Q: The target is a sugar ABC transporter ATP-binding protein from Alphaproteobacteria, with this sequence: MASVTLSGVNKWYAGVVHAVQDISFRIEDGEFFGLLGPSGSGKTSVLRMLAGLERPTSGTIAFDDVPVQARSPQERNVAMVFEQNALYPHMTARQNISYPLKIRGLSKGEIETKVADVANMLNIAHLIDRRASQMSGGQQQRVAIARALVRRPNLLCLDEPIAHLDTLLRARLRGELKRLQRSLGTTSVIVTHDPIEAMTMTDRIALMRDGVMQQIGTADEIYNRPVNAFVAQFFGLHSMNVFTVSDVRDTPEFSGQCGGQKVLLPDCVKPHVQADRRIAIGARPSGVSVHKQGQAPRGADMLSLSGRVYVAEQLGDSILVTVQAGETTIQAMTPPSQVFGIDEPVDITIRENALYVFDGDQRTLRFASGQPLPGADRIASFG

The starting minibinder is: SILEKMDKYDKIFEKVRGDKEKRKEFLKEFEKFVEEAYQLMKNGDKDGLIAYVFALAILDFLR

Predicted structure:
């Protein structure tokens, strides 16, 4: 397995689309690394350049500190698994998995042994003689992964490998892929648009938008210390609430206007009030509490808003409650024991230890932990 | 179709794989197929993707 380093990598298409803009980062040997972002983020272009399917316009890519950007996929010993499993349609699982070894000219005995080993690892030995039409989408995807792994690649590249599967099967395969990667220690890169896949499977994540690297870190780092509002709203099970409090004043009490009402503000956000007397507040749904009208606790350490329930969505172990306060909507994750009806009047509260603050350019000024984003360490978020 | 071409090249490769000079001749024609499959894959064609994955396996031998 190999370490991977990108240095100043750019990709232009047709001379006019700057699809990947001056990215640099390192993937450690044996790491499971995630490339995350929306459509058009550049994540697939990066993966294809790592695999040797596309060339960078400028910059270098190195495996074990040896430049490989001019080498073919086969010279790099990289294996790809595509979103569509791309099984050979008239071959069995055995035949699909064995094909790379057959091409290499291995003996029947050697092929049989190697195919059996990888089929056992992926829990597909019982379907080894089935054709693609006799297998589920999840089983077909395991066969495609087995075919890639039987070559013993230096780098495994996974291009949205489970995106086409149903929700329950995706959840199961995320755990299985993580366990497999840990067991084999193969340096792996997964491209996904789904934050949950990146969070649950990978060691570190690079979040991209519009060809630009936004943040690199562990799931915990990106979730708790997002560098800007885009990262905060994109990364997590539910988007972070971001709303503006206007007409902020300090006397007779520290307060402003939101949702057509006066709101008291915790002193902890006072340093971050903008020159135009506005402040952008963030709070994850899990940090918002909902109360029957008039039952909200009072305290100097919290922000409160009155509103009405727009909708309550059962999720099993929790309820996602959307509250309308004027033109502002705020989502809260509540216990299933708390039942709220549509249009019910409610109060929401957000404690200071759940508040994020953003500037006019959507950059994070305060994390929920209370620690400001360090000035020097902002540059380090590029990896 | 691109899958018909894939099947054709699989059969040809089996016939020429043991002969370095015949492999060189095969590669000249095969590179056209690789480019066709790549362009189909790039445009979202599933059969093009299948053919391209096949092409990569053959190219792995030829390295």
């Amino acid at each position: 397995m190999a370490s991977v380093t990108l240095s100043g990598v750019n990709k232009w298409y047709a001379g006019v689309v700057h699809a990947v803009q001056d990215i640099s980062f390192r993937i450690e040997d044996g790491e499971f690394f995630g490339l995350l972002g929306p459509s058009g983020s550049g994540k697939t272009s990066v993966l294809r350049m790592l695999a040797g399917l596309e060339r960078p316009t400028s910059g270098t890519i190195a495996f074990d500190d040896v430049p490989v950007q001019a080498r073919s996929p086969q010279e790099r010993n990289v294996a790809m698994v595509f979103e569509q499993n791309a099984l050979y349609p008239h071959m069995t699982a055995r035949q699909n998995i064995s094909y790379p070894l057959k091409i290499r000219g291995l003996s029947k005995g050697e092929i049989e042994t190697k195919v059996a080993d990888v089929a056992n690892m992926l829990n597909i030995a019982h379907l080894i003689d089935r054709r693609a039409s006799q297998m589920s989408g999840g089983q077909q995807q395991r066969v495609a992964i087995a075919r890639a792994l039987v070559r013993r690649p230096n780098l495994l590249c996974l291009d949205e490998p489970i995106a086409h599967l149903d929700t329950l099967l995706r959840a199961r395969l995320r755990g299985e892929l993580k366990r497999l990667q840990r067991s084999l220690g193969t340096t792996s890169v997964i491209v996904t648009h789904d934050p949950i896949e990146a969070m649950t499977m990978t060691d570190r994540i690079a979040l991209m938008r519009d060809g630009v690297m936004q943040q690199i870190g562990t799931a915990d780092e990106i979730y708790n210390r997002p560098v800007n509002a885009f990262v905060a709203q994109f990364f997590g099970l539910h988007s972070m609430n971001v709303f503006t409090v206007s007409d902020v004043r300090d006397t007779p009490e520290f307060s402003g206007q939101c949702g057509g009402q006066k709101v008291l503000l915790p002193d902890c956000v006072k340093p971050h009030v903008q020159a135009d007397r506005r402040i952008a507040i963030g709070a994850r749904p899990s940090g918002v509490s909902v109360h029957k009208q008039g039952q909200a606790p009072r305290g100097a350490d919290m922000l409160s808003l009155s509103g009405r329930v727009y909708v309550a969505e059962q999720l099993g172990d929790s309820i996602l409650v959307t509250v309308q306060a004027g033109e502002t909507t705020i989502q809260a994750m509540t216990p299933p024991s708390q039942v709220f009806g549509i249009d019910e009047p409610v109060d929401i509260t957000i404690r200071e230890n759940a508040l994020y603050v953003f500037d006019g350019d959507q950059r994070t000024l305060r994390f929920a932990s209370g620690q400001p984003l360090p000035g020097a360490d902002r540059i380090a978020s590029f990896g | 179709s691109i899958l018909e071409k894939m099947d054709k090249y699989d059969k040809i490769f089996e016939k020429v794989r043991g002969d370095k000079e015949k492999r060189k001749e095969f590669l000249k024609e095969f590179e056209k197929f690789v480019e066709e499959a790549y362009q189909l894959m790039k445009n979202g064609d599933k059969d093009g993707l299948i053919a391209y994955v096949f092409a990569l396996a053959i190219l792995d031998f030829l390295r």

A: All structures and outcomes here are computed, drawn from predicted models assessed at the interface rather than from measurements.

Q: The binder's K46, in its third helix, rests against Q84 in a target loop. What does K46L do?

A: The design ranks worse than its parent, the starting sequence, and is set aside. Leucine still touches Q84, so the contacts alone don't explain the drop. A purely hydrophobic side chain may be a poor neighbor for the glutamine's polar amide.

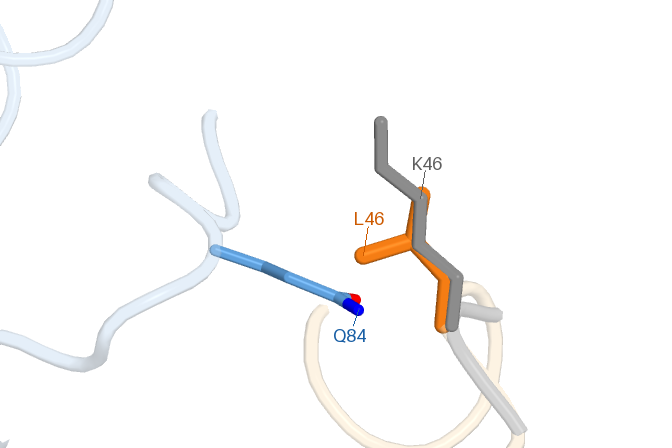
K46L beside the target's Q84, with the old side chain in gray, the new one in orange and target residues in blue. Here and below, any dashes link polar atoms that lie close in one sampled model; the text counts only contacts that most of the models share.

Q: Further along that helix, V53 sits against the target's F82 and Y88. How does V53A fare?

A: It is expected to be a much weaker binder, and the complex no longer has a reliable predicted arrangement. Valine's branched side chain probably fits closely against these aromatic rings, leaving a gap that alanine's lone methyl cannot fill.

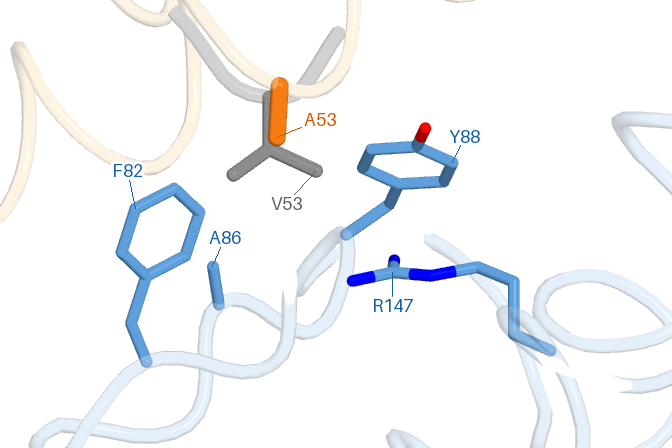
V53A with the target's F82, A86, Y88 and R147.

Q: In the binder's first helix, R17 hydrogen-bonds to the backbone of the target's K102 and I103 and also leans on I103. What about R17F?

A: This is predicted to diminish binding sharply, and the binder's placement becomes uncertain. Arginine likely donates its hydrogen bonds to carbonyls exposed at the end of a target helix, which a phenyl ring cannot do.

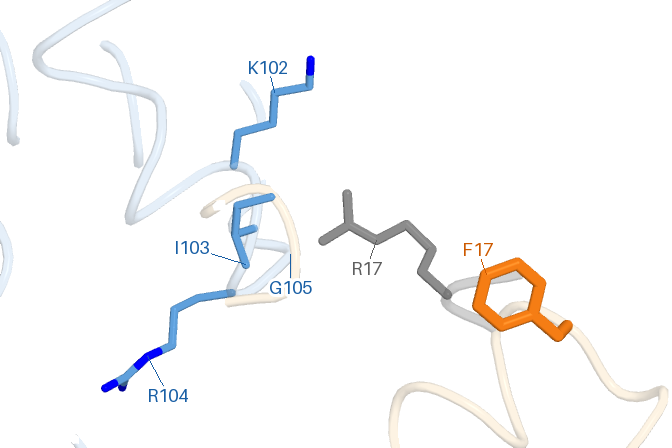
R17F, laid onto the parent's pose, near the target's K102, I103, R104 and G105.

Q: And R17V, a small branched residue in place of that same arginine?

A: It ranks worse than the parent, again without a trustworthy pose. Valine is short and has no side-chain donor, which suggests that phenylalanine's bulk is not the whole problem.

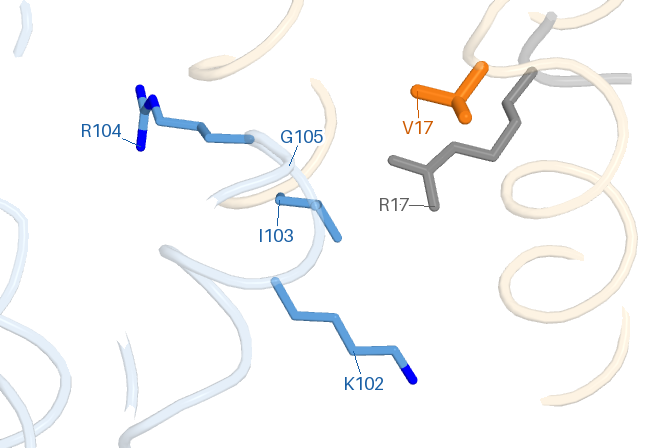
R17V near the target's K102, I103, R104 and G105.

Q: Back at the lysine next to the target's Q84, what happens with K46N?

A: The design ranks about level with the parent, which stays in place. Asparagine keeps the contact with Q84. Since it is tolerated and leucine is not, polarity seems to matter more here than length or positive charge.

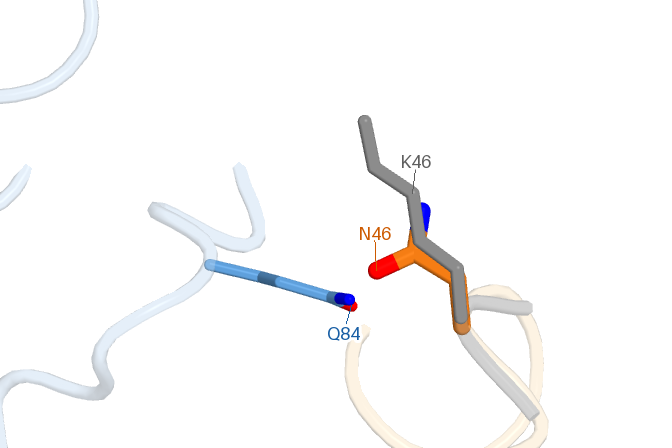
K46N beside the target's Q84.

Q: R17M puts a long, flexible side chain where arginine meets the backbone of K102 and I103. How does it compare?

A: It is expected to be a weaker binder, and how it docks is unclear. Methionine has much of arginine's reach but lacks its charged, hydrogen-bonding tip. All the hydrophobic replacements share that lack, making it the likeliest reason to keep R17.

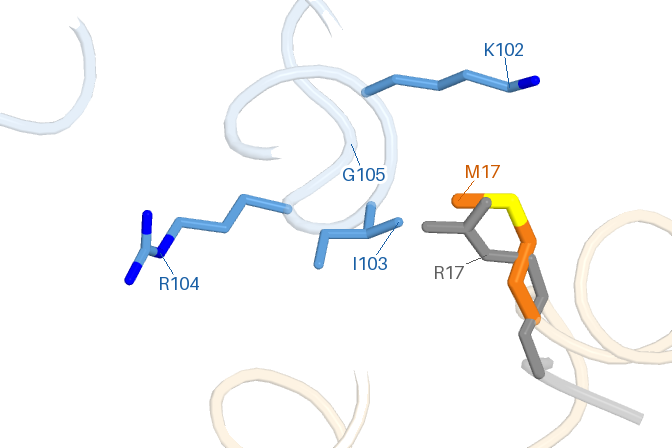
R17M near the target's K102, I103, R104 and G105.

Q: The binder's F54, in the third helix, lies against the target's Y88 and Y99. What comes of F54L?

A: Predicted binding is essentially unchanged, and the mutation is not adopted. Leucine touches both tyrosines, so a sizable hydrophobic side chain may suffice without a ring. Elsewhere, the binder's L3 meets Y88 and P89, and its backbone hydrogen-bonds to Y88. Meanwhile, the binder's D60 loses a salt bridge with R151, and its R63 leaves Q74. These changes may offset one another.

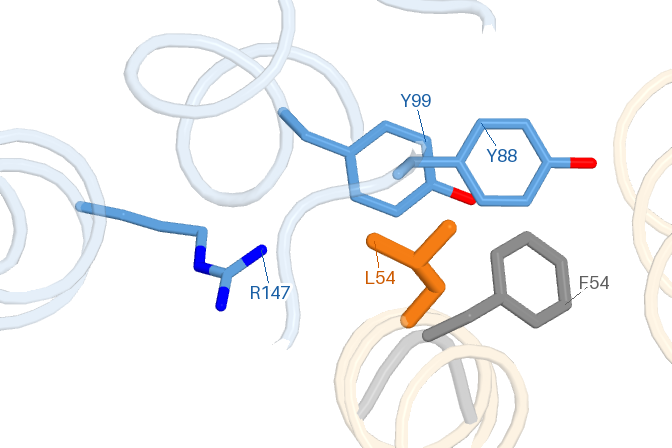
F54L with the target's Y88, Y99 and R147.

Q: R63, at the binder's tail, touches the target's Q74 and hydrogen-bonds to its backbone, but lies near the like-charged R104. What does R63Q do?

A: It ranks about the same, so R63 stays. Glutamine still touches Q74 without the hydrogen bond, and the binder's F61 gains contact with R104. Relief from charge repulsion may balance the lost bond, or this flexible end may simply contribute little.

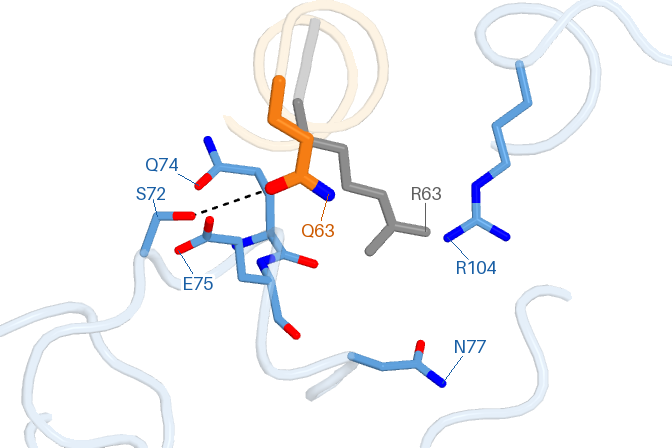
R63Q with the target's S72, Q74, E75, N77 and R104.

Q: M6, in the binder's first helix, has no consistent contact with the target. What about M6L?

A: The mutation is predicted to boost binding, and this design becomes the parent. L6 settles against the target's Y88, the binder's D7 touches and hydrogen-bonds to that tyrosine, and its I50 reaches L87. Some contacts fade: R17's packing against I103, D60's salt bridge with R151 and R63's hydrogen bond to Q74. The more compact, less flexible leucine plausibly helps seat the first helix on Y88.

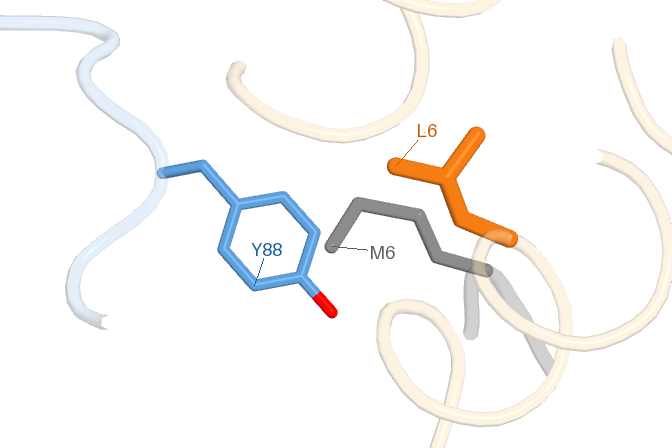
M6L beside the target's Y88.

Q: On this parent, I58 in the third helix touches the target's I103. How does I58Y turn out?

A: It ranks far worse and is dropped. Tyrosine still meets I103, and the binder's A57 picks up P100, so the contacts offer no clear explanation. A large ring with a polar hydroxyl may fit poorly where aliphatic side chains had met.

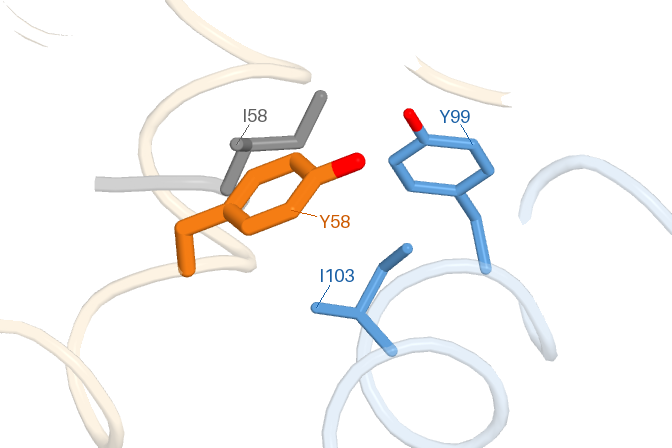
I58Y with the target's Y99 and I103.

Q: F54 now touches the target's M91 as well as Y88 and Y99. What is the result of F54N?

A: The design is expected to be a far weaker binder, with no dependable pose. Asparagine is small and polar, and probably leaves this hydrophobic patch poorly covered. Leucine's tolerance on the earlier parent fits a need for nonpolar bulk.

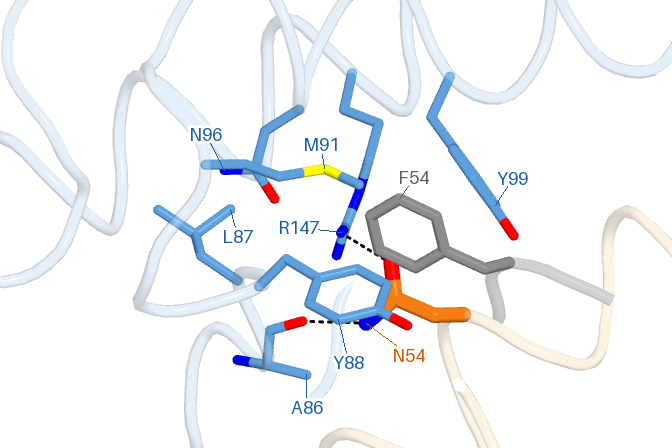
F54N with the target's A86, L87, Y88, M91, N96, Y99 and R147.

Q: A turn further on, the binder's A57 sits against the target's Y99 and I103. What does A57E do?

A: It ranks better and is carried forward alongside M6L. Glutamate keeps those contacts, adds P100 and forms a salt bridge with the target's R151. The binder's F54 also reaches R147, while its Y38 loses a hydrogen bond to the target's E54. Glutamate likely suits the spot because its carbon chain can lie along nonpolar surface while its carboxylate reaches a positive charge.

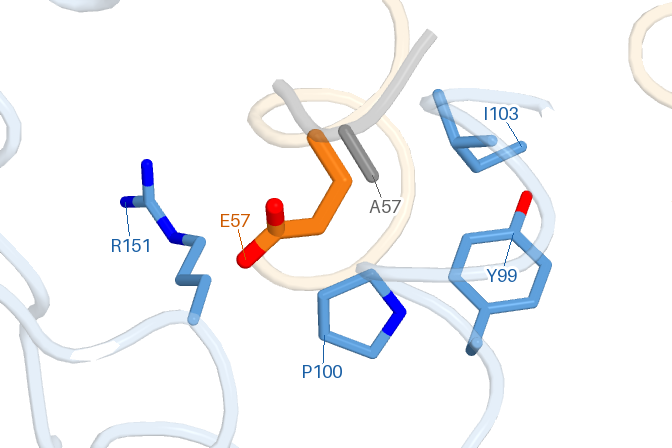
A57E with the target's Y99, P100, I103 and R151.

Q: In the current parent, V53 contacts the target's F82 and A86. What happens with V53W?

A: It is predicted to diminish binding, so valine stays. Tryptophan spreads across the target's L53, P73, V78, A79, M80 and F82, but the binder shifts. Its D7, D10 and M41 gain contacts with H90, Y99 and L53, respectively. However, D7 loses its hydrogen bond to Y88, L49 leaves A86 and I50 leaves L87. The ring appears to find room only by disturbing the fit along that target loop. Together with the alanine result, this points to a site that favors a moderate size.

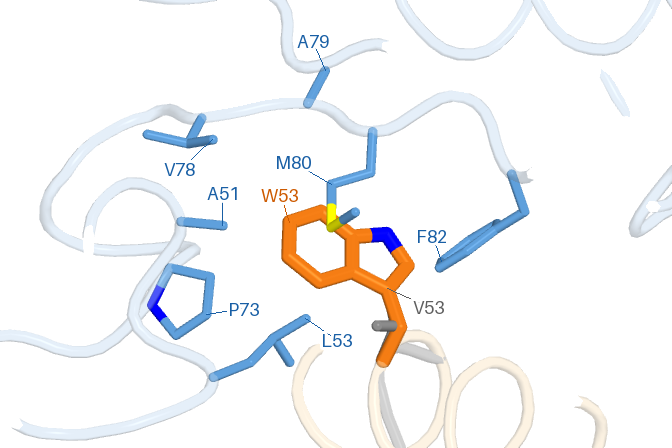
V53W, with the old binder laid onto the new pose, near the target's A51, L53, P73, V78, A79, M80 and F82.

Q: Near the end of the third helix, D60 touches the target's Q74 and, in this parent, again forms a salt bridge with R151. How about D60W?

A: This is expected to be a stronger binder, and it takes over as the parent. Tryptophan gives up aspartate's contacts, lies against the target's A79 and M80, and hydrogen-bonds to the backbone of A51. The binder's Y38 also meets R48. The indole seems well matched, offering a broad nonpolar face and an NH donor. Losing the acid may cost little because E57 already pairs with R151.

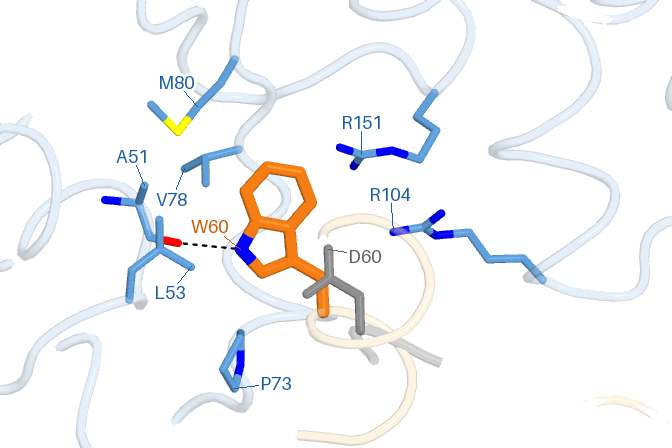
D60W with the target's A51, L53, P73, V78, M80, R104 and R151.

Q: The binder's D7 hydrogen-bonds to the target's Y88. What does D7E change?

A: The ranking hardly moves, and the parent is retained. Glutamate keeps the hydrogen bond and adds some packing against Y88, suggesting that either acid can serve.

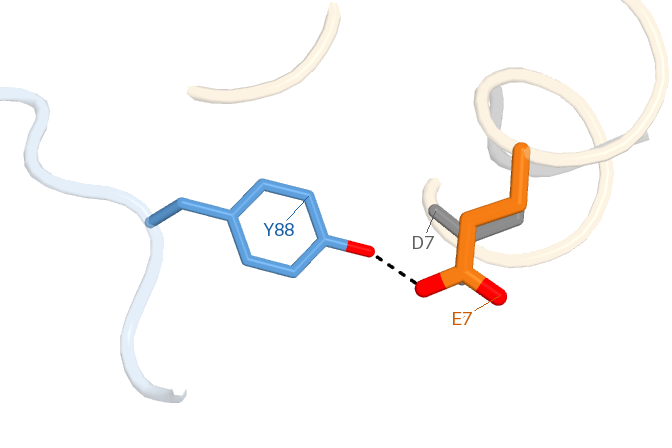
D7E beside the target's Y88.

Q: Which design is the best overall?

A: M6L/A57E/D60W ranks far better than the start, and its interface is predicted with confidence. Its sequence is: SILEKLDKYDKIFEKVRGDKEKRKEFLKEFEKFVEEAYQLMKNGDKDGLIAYVFALEILWFLR

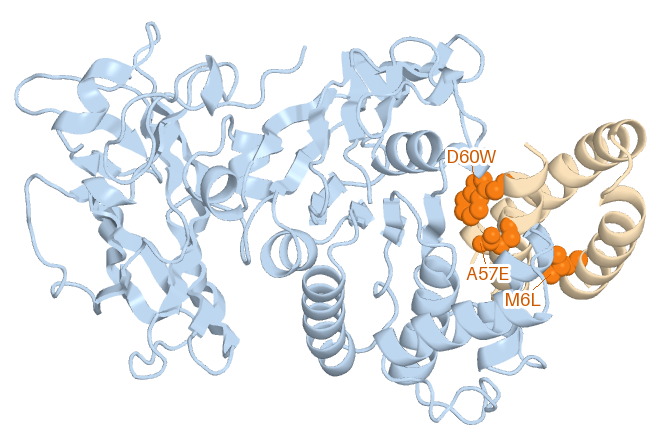
The final complex, with the target in pale blue, the binder in pale orange and the side chains that differ from the start as orange spheres.

Q: What does this target want from a binder?

A: The predictions favor a third helix that lays well-fitted hydrophobic side chains across the target's F82, A86, Y88, Y99 and I103. That means valine at binder position 53, phenylalanine or leucine at 54, and isoleucine over tyrosine at 58. On the same helix, they favor glutamate at 57, which pairs with the target's R104 and R151 in the final model, and tryptophan at 60, reaching A79, M80 and the backbone of A51.

In the first helix, they favor leucine at 6 against Y88 and arginine at 17 for the backbone of K102 and I103. There is more freedom at 7, where either acid works, and at 63, where glutamine is tolerated. Position 46 accepts the polar lysine or asparagine.

The changes to avoid are hydrophobic replacements at 17, leucine at 46, a much smaller or larger side chain at 53, a small polar one at 54 and tyrosine at 58. Extra contacts do not ensure better predicted binding, especially when they displace the binder from contacts it already makes.